# Refining a minibinder against a DUF4406 protein

The target is a DUF4406 domain-containing protein from Bacillota: IKLIQNGKNRINNKYKGIYKIRKKGMVMLMKKMFISQPMRGLTDKEILKAREEIRVRAEQAIGEKVELIDSFIEEYPGEINKSIPVWYLGKSIQFLSQADIAYFGGDWKNARGCKIEYEIADKYGIKIIEE

The starting design is a 94-residue minibinder: GFDKFLESVSDEIKASGHKEAAKSLLKFLKEMDDALNEAKKKYPDVDDPKYIAAVAEIEKKVLEIYKEVRKNYPDDKGLTKIMQKFLRYQFGKS

Computed backbone of the complex, before any changes:
């Protein structure tokens, strides 16, 4: 449990005017993790709960803390779309571009969007962890 | 399940000023949910072209009804949000 990485101790960061996540070089270089998980038939509440559970498992498996990329997409496209899944996948891929790790959880092999994200991560050299 | 979806739109149902339209819409959405479940049972491989075609056809039907809701009830935010939430629930990155 780290006192300094919490928001409560941001004063030092802001006071120095230098703040990235690497204040004083000692805090952690937290890897950014993208979660790929099946979403069909799950409510927003269920998806968010699953993301936190995955974070816990991933940190144990990796042996270090991770920062989840905030890739939960709340908006609905404002215009009529021909393919809703493709619109959401496009947004998801933009988030994948930020990832040090792409973690594939749940029954992801039976979700078309997850399989596409896996192919992208694999072909472009983003580290993959599978459940 | 669909019961959880219904819970997630309870406020939108109450907000709609068109109770009979909302009831008919929810009936239709239940039918589409059942059709998606049947497609998965019949074609368990998500790469099966028959599964892909079945899901795409169901999505097309739901989008047609969304268009009708927007056309016929343009000021009903409850009905609009029910449709938006269902589209994300079943077709958002699937």
């Amino acid at each position: 449990i780290k006192l300094i990485q919490n928001g409560k101790n941001r004063i030092n960061n802001k006071y120095k005017g230098i703040y990235k996540i690497r204040k004083k070089g000692m805090v952690m270089l937290m890897k950014k993790m993208f979660i790929s998980q099946p979403m069909r038939g799950l409510t927003d509440k269920e998806i968010l709960k699953a993301r936190e559970e995955i974070r816990v498992r991933a940190e144990q498996a990796i042996g270090e803390k991770v920062e989840l990329i905030d890739s939960f997409i709340e908006e609905y496209p404002g215009e009529i779309n021909k393919s809703i899944p493709v619109w959401y996948l496009g947004k998801s891929i933009q988030f994948l571009s930020q990832a040090d790790i792409a973690y594939f959880g749940g029954d992801w092999k039976n979700a078309r969007g997850c399989k596409i994200e896996y192919e992208i991560a694999d072909k472009y050299g983003i580290k993959i962890i599978e459940e | 399940g669909f019961d959880k979806f219904l819970e997630s739109v309870s406020d939108e149902i109450k907000a709609s000023g068109h109770k009979e339209a909302a009831k008919s819409l929810l009936k239709f959405l239940k039918e589409m949910d059942d059709a998606l479940n049947e497609a998965k049972k019949k074609y368990p491989d998500v790469d099966d072209p028959k599964y892909i075609a079945a899901v795409a056809e169901i999505e097309k039907k739901v989008l047609e009804i969304y268009k009708e809701v927007r056309k016929n009830y343009p000021d009903d935010k409850g009905l609009t949000k029910i449709m938006q939430k269902f589209l994300r629930y079943q077709f958002g990155k699937s």

The target's site includes a loop carrying M39, R40 and G41, next to acidic D44 and E46. Its Y76, I84, P85 and Y88 offer aromatic and nonpolar surface, while R112, K115 and E117 form a charged patch. All structures and binding effects here are computed predictions, not measurements.

Each round makes several changes to the parent, the best binder so far.

Round 1. If you make K4T, E59L, Y66V and R88Y, predicted binding drops sharply. Binder R88 forms a salt bridge with target D44 and hydrogen bonds to the target's I73 and E74 backbone, all of which tyrosine loses. Leucine gives up a hydrogen bond to target I84, valine falls short of target Y76, and threonine rests against target T43. The starting design remains the parent.

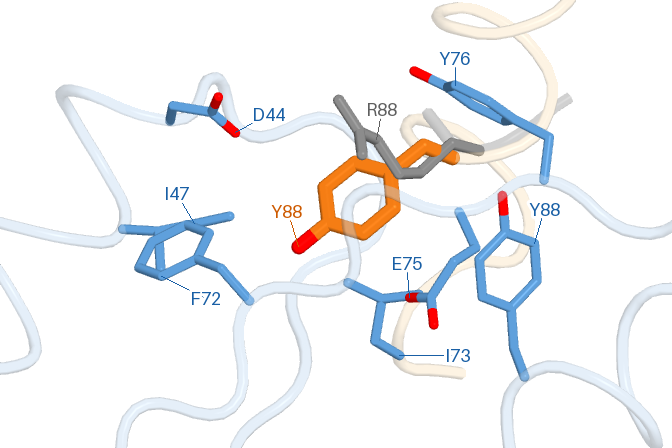
R88Y near target D44, I73 and Y88, with the old side chain in gray, the new in orange and target residues in blue. Throughout, dashed lines are the polar contacts of just the one model drawn; the description keeps to bonds found in a majority of the models.

Round 2. K40D and K93V, and their predicted consequence for complex formation: little difference. Aspartate gains a salt bridge with target R40. Valine loses the lysine's bridge to target E117 and only grazes target M39. One charge pair may compensate for the other, and the parent stays.

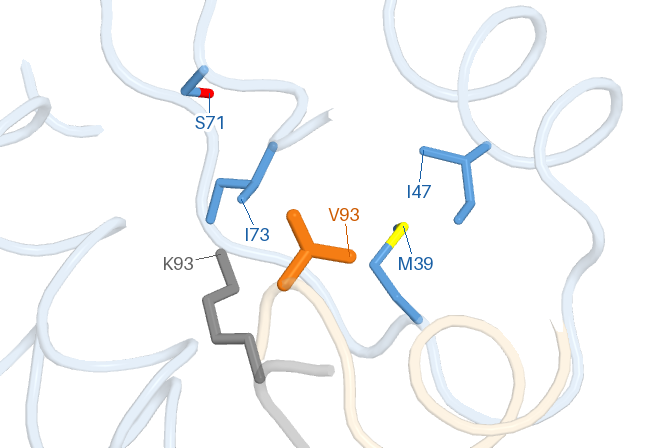
K93V near target M39 and I73, with the old binder overlaid on the new pose.

Round 3. If E59M, E64A, Q84I and K93G are built in, the target is expected to find the binder a looser partner. Glycine removes the bridge to target E117, and methionine trades a backbone hydrogen bond to target I84 for packing. Isoleucine keeps the contact with target Y76, while binder position 64 has no stable contact either way.

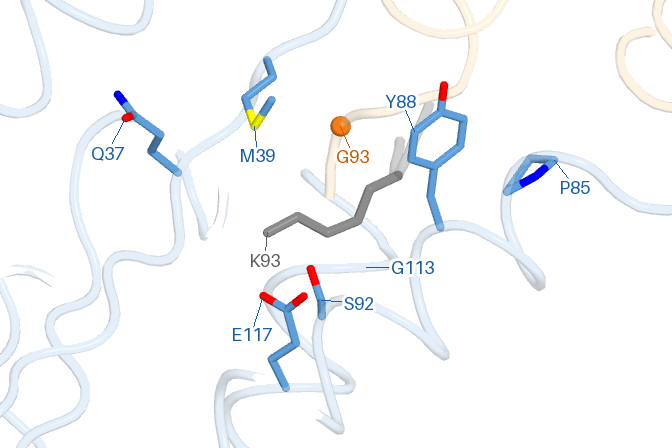
K93G with target M39, G113 and E117.

Round 4. Relative to the parent, Y66F, K67D, G92Q and S94M seem to favor the modelled complex. Glutamine lies against target M39 and Y88, which glycine only brushes, plausibly filling a gap. Methionine stays on target R40 as its backbone bond shifts from target R112 to G113. Phenylalanine retains target Y76, while aspartate sits near the like charge of target E79. All four changes carry forward.

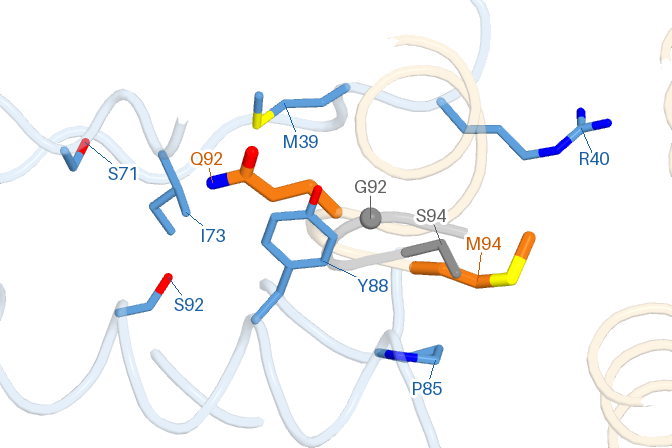
S94M and G92Q with target M39, R40 and Y88.

Round 5. Here G1Y, K4R, R88D and K93Y greatly lower predicted binding. The changes at binder positions 88 and 93 break the bridges to target D44 and E117, probably the main cost. Position 1 also loses its backbone bond to target G41, although arginine at position 4 preserves the bridge to target E46.

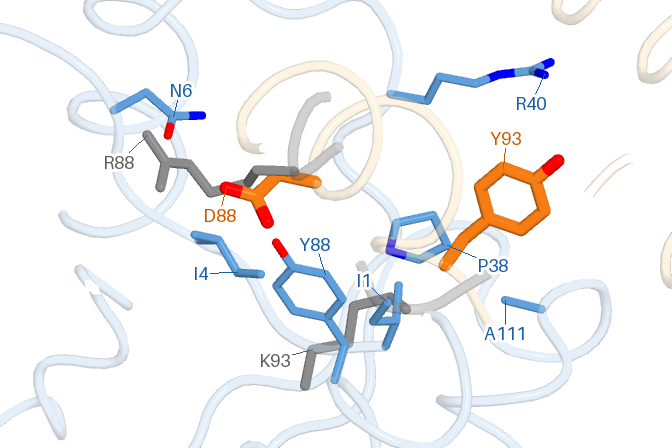
K93Y and R88D with target P38, R40, Y88 and A111.

Round 6. If you make D33L and R88E, computed binding goes far down. Leucine loses the salt bridge to target R40. Glutamate puts a negative charge beside target D44, likely turning attraction into repulsion, and cannot donate the arginine's hydrogen bond to the target's I73 backbone.

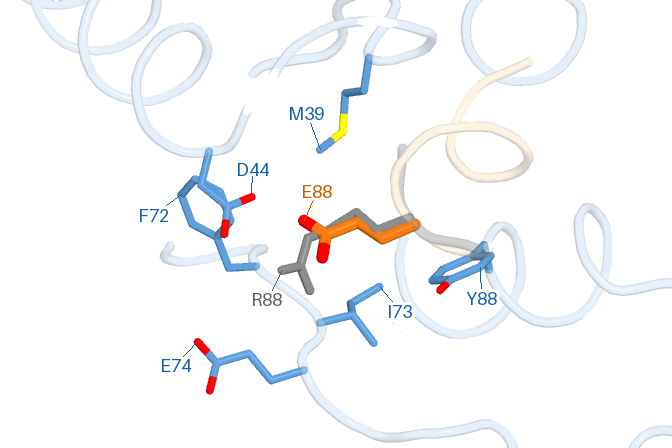
R88E with target D44, I73 and Y88.

Round 7. S8A and D47S, and their predicted effect on the complex: a loss. Alanine gives up the contact with target T43. Serine still hydrogen bonds to target K115 but lacks the aspartate's charge, which may matter beside this basic patch.

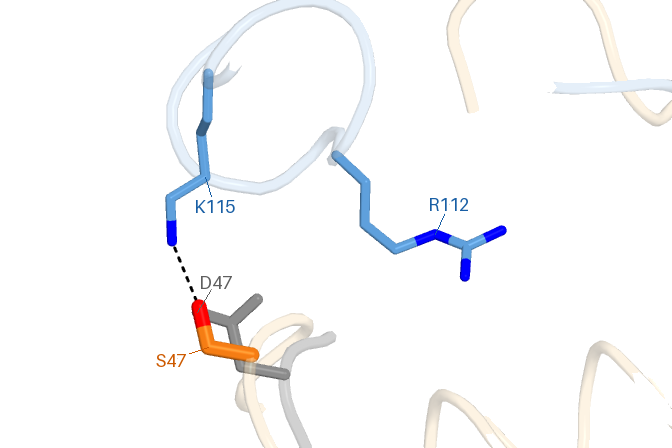
D47S with target R112 and K115.

Round 8. If D67E, L87Y, Q90Y and K93R are engineered in, the binder becomes a much looser predicted partner. Arginine keeps the bridge to target E117, and position 67 no longer sits close to target E79, so suspicion falls on the bulky tyrosines. Position 87 loses target Y76, and position 90 its hydrogen bond to target R40. Binder E59 also lets go of target I84.

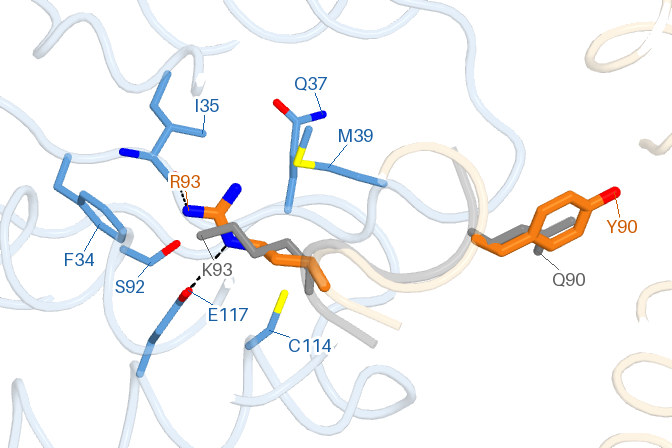
K93R and Q90Y with target I35, M39, C114 and E117.

Round 9. Relative to the parent, Q90I, Q92R, K93G and M94L seem to strongly disfavor the modelled complex. The new arginine reaches target D44 and I73, already partners of binder R88, so it may add little. Meanwhile glycine loses the bridge to target E117, isoleucine the hydrogen bond to target R40, and the binder's tail its backbone bonds to target G113.

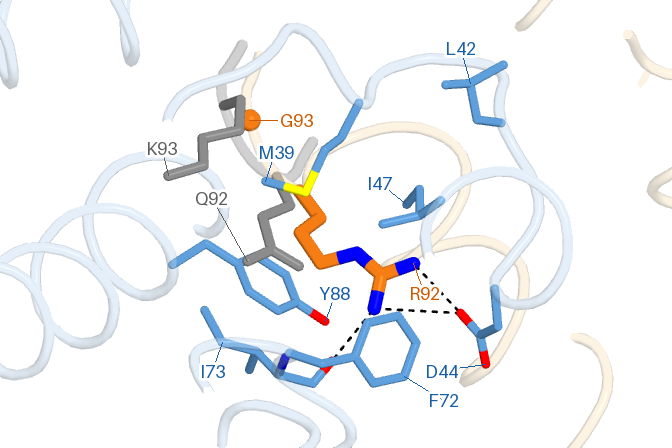
Q92R and K93G with target M39, D44, I73 and Y88.

Round 10. Here K4H, R88I, Y89F and Q90D lower computed binding steeply. Isoleucine touches target Y88 but abandons target D44 and I73. Phenylalanine leaves target G41 and L42 for a backbone bond to target R40, and histidine reduces the bridge with target E46 to a hydrogen bond. The aspartate's new bridge to target R40 does not rescue the set.

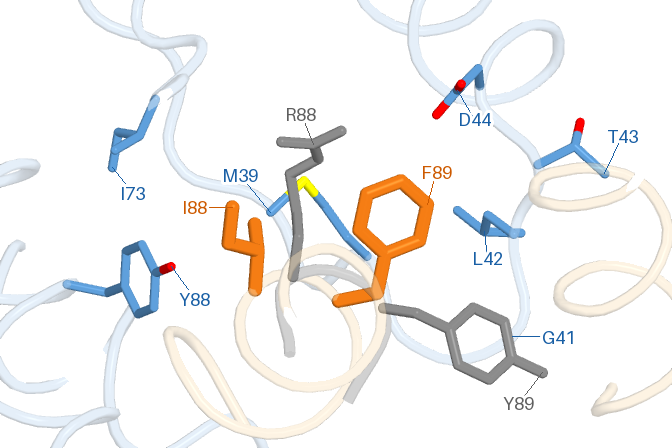
R88I and Y89F with target G41, L42, D44 and Y88.

Round 11. If you make E59S and Q90A, predicted binding goes up substantially. Serine keeps the hydrogen bond to the target's I84 backbone, perhaps suiting this nonpolar spot better than a long, charged glutamate. Alanine drops a hydrogen bond to target R40, but binder D33 and L36 gain contacts there, and binder D47 adds a bridge to target R112. Smaller side chains may let the surfaces settle together. Both changes join the parent.

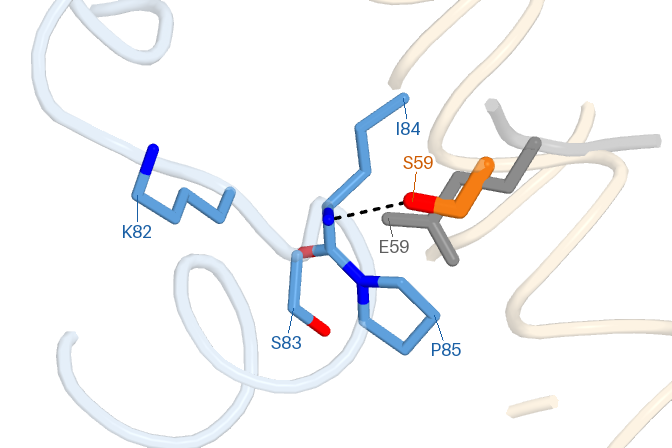
E59S with target S83, I84 and P85.

Round 12. K40F and D47P, and their computed consequence for binding: a loss. Binder position 40 only skims target N110 before and after. Proline removes the salt bridges to target R112 and K115, making it the likelier cause.

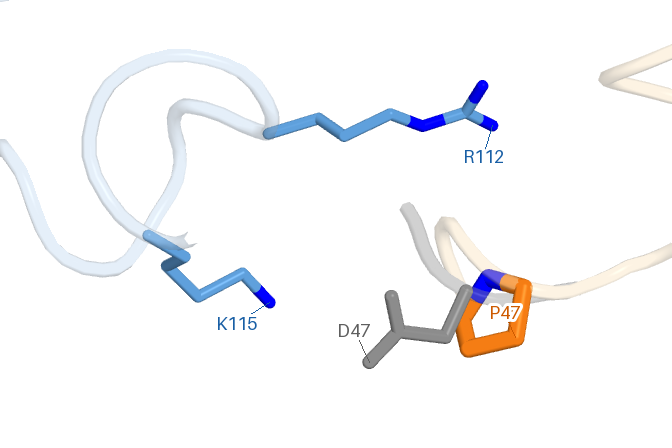
D47P with target R112 and K115.

Round 13. If K4S, A90V, Q92R and K93G go in, the target is predicted to hold the binder far more loosely. As in round 9, arginine reaches target D44 while glycine forfeits target E117. Serine turns the bridge to target E46 into a hydrogen bond, and valine, like alanine, hardly meets target R40.

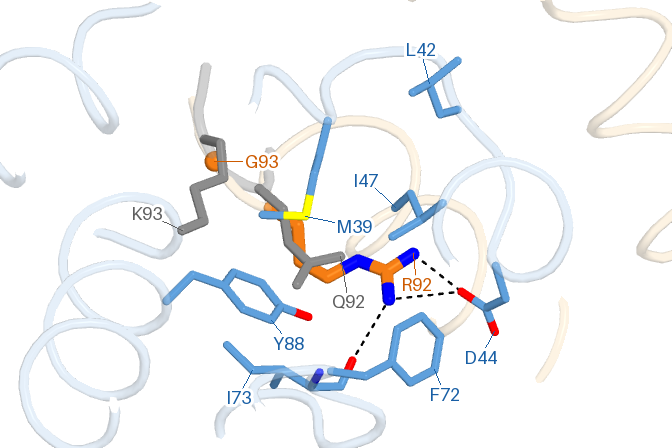
K93G and Q92R with target M39, D44, F72 and I73.

Round 14. Relative to the parent, F66Y, Q92R, K93N and M94S appear to weigh heavily against the modelled complex. Asparagine stays against target M39 and C114 but loses the bridge to target E117. Position 94 loses its backbone bonds to target R112 and G113. Arginine preserves the glutamine's contacts and tyrosine adds a hydrogen bond to target Y76, so the loosened tail end is the likely problem.

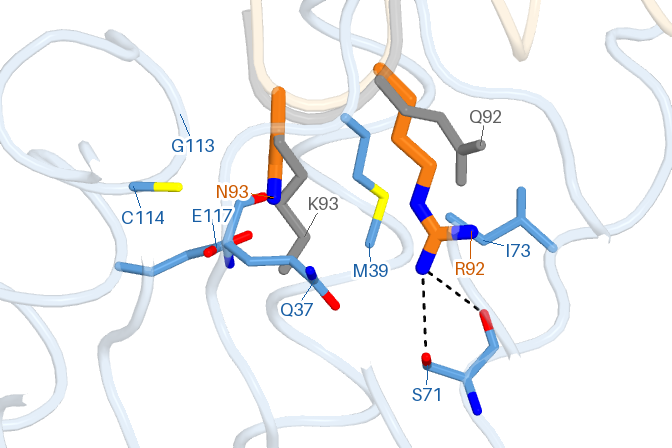
K93N and Q92R with target Q37, M39, C114 and E117.

Round 15. Here N37W and S59V lower predicted binding. Both exchange a hydrogen bond for packing, tryptophan at target R40 and valine around target I84. Those polar groups on the target may be better served by a bonding partner than by nonpolar cover.

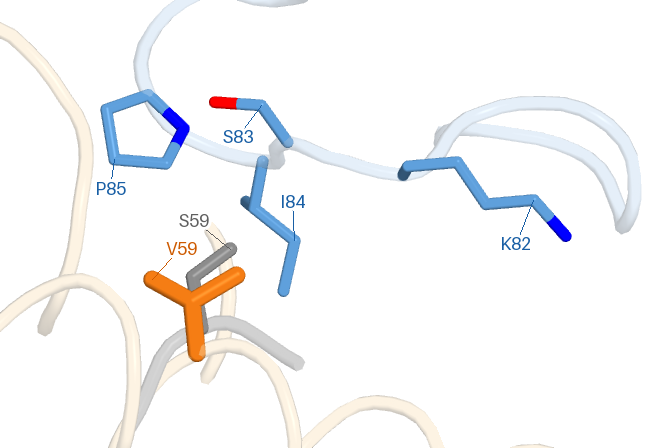
S59V with target S83, I84 and P85.

Round 16. If you make L63V, F66Y, R88T and Q92I, expected binding falls a long way. Threonine hydrogen bonds to target Y88 but loses target D44, F72 and I73. Valine keeps only target I84 from the leucine's broad footprint, tyrosine moves from target Y76 to the P77 backbone, and isoleucine loses target Y88.

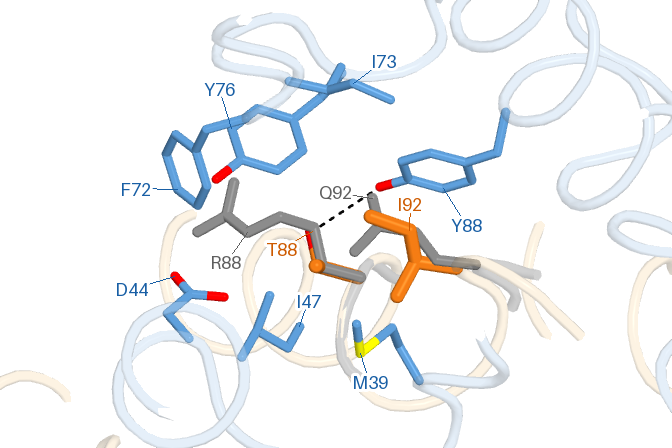
R88T and Q92I with target M39, D44, I73 and Y88.

Round 17. I52K and F91V, and their predicted consequence for the complex: a large loss. Lysine loses the isoleucine's contact with target R112, possibly through charge repulsion. Valine still touches target I84, P85 and Y88, so its contacts alone do not explain the drop, though it may fill the space less well. Binder D33 also loses its bridge to target R40.

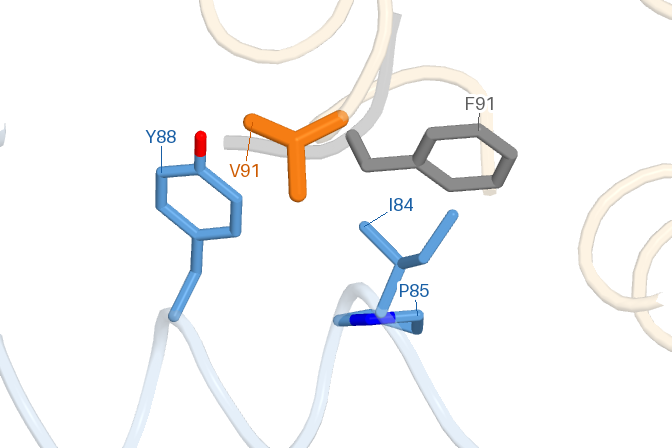
F91V with target I84, P85 and Y88.

The best design comes from round 11 and carries E59S, Y66F, K67D, Q90A, G92Q and S94M. It is predicted to bind far better than the start, with a confidently modelled interface.

Its sequence is: GFDKFLESVSDEIKASGHKEAAKSLLKFLKEMDDALNEAKKKYPDVDDPKYIAAVAEISKKVLEIFDEVRKNYPDDKGLTKIMQKFLRYAFQKM

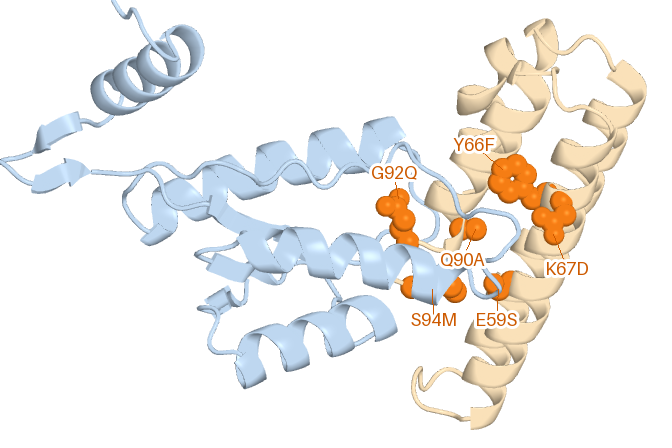
The final complex, with the target in pale blue, the binder in pale orange and side chains that differ from the start as orange spheres.

What does this target want from a binder? Changes always come in groups here, so each position's role is an inference. The predictions favor matched charges: binder R88 against target D44 and the I73 backbone, binder D47 against target R112 and K115, and binder K93 against target E117. Every set replacing R88 fares far worse. Sets replacing K93 also lose, except the one pairing valine with K40D.

For packing, the predictions favor sizeable nonpolar side chains at binder L63, F66, L87 and F91, covering the target's Y76, I84, P85 and Y88. They also favor a tail, with Q92 and M94, that lies against target M39 and R40 and makes backbone hydrogen bonds.

Small residues do best at binder positions 59 and 90: a serine that bonds to the target's I84 backbone, paired with an alanine beside target R40. The predictions argue against nonpolar residues at 59, acidic or neutral ones at 88, glycine at 93, and removing the negative charge at 47.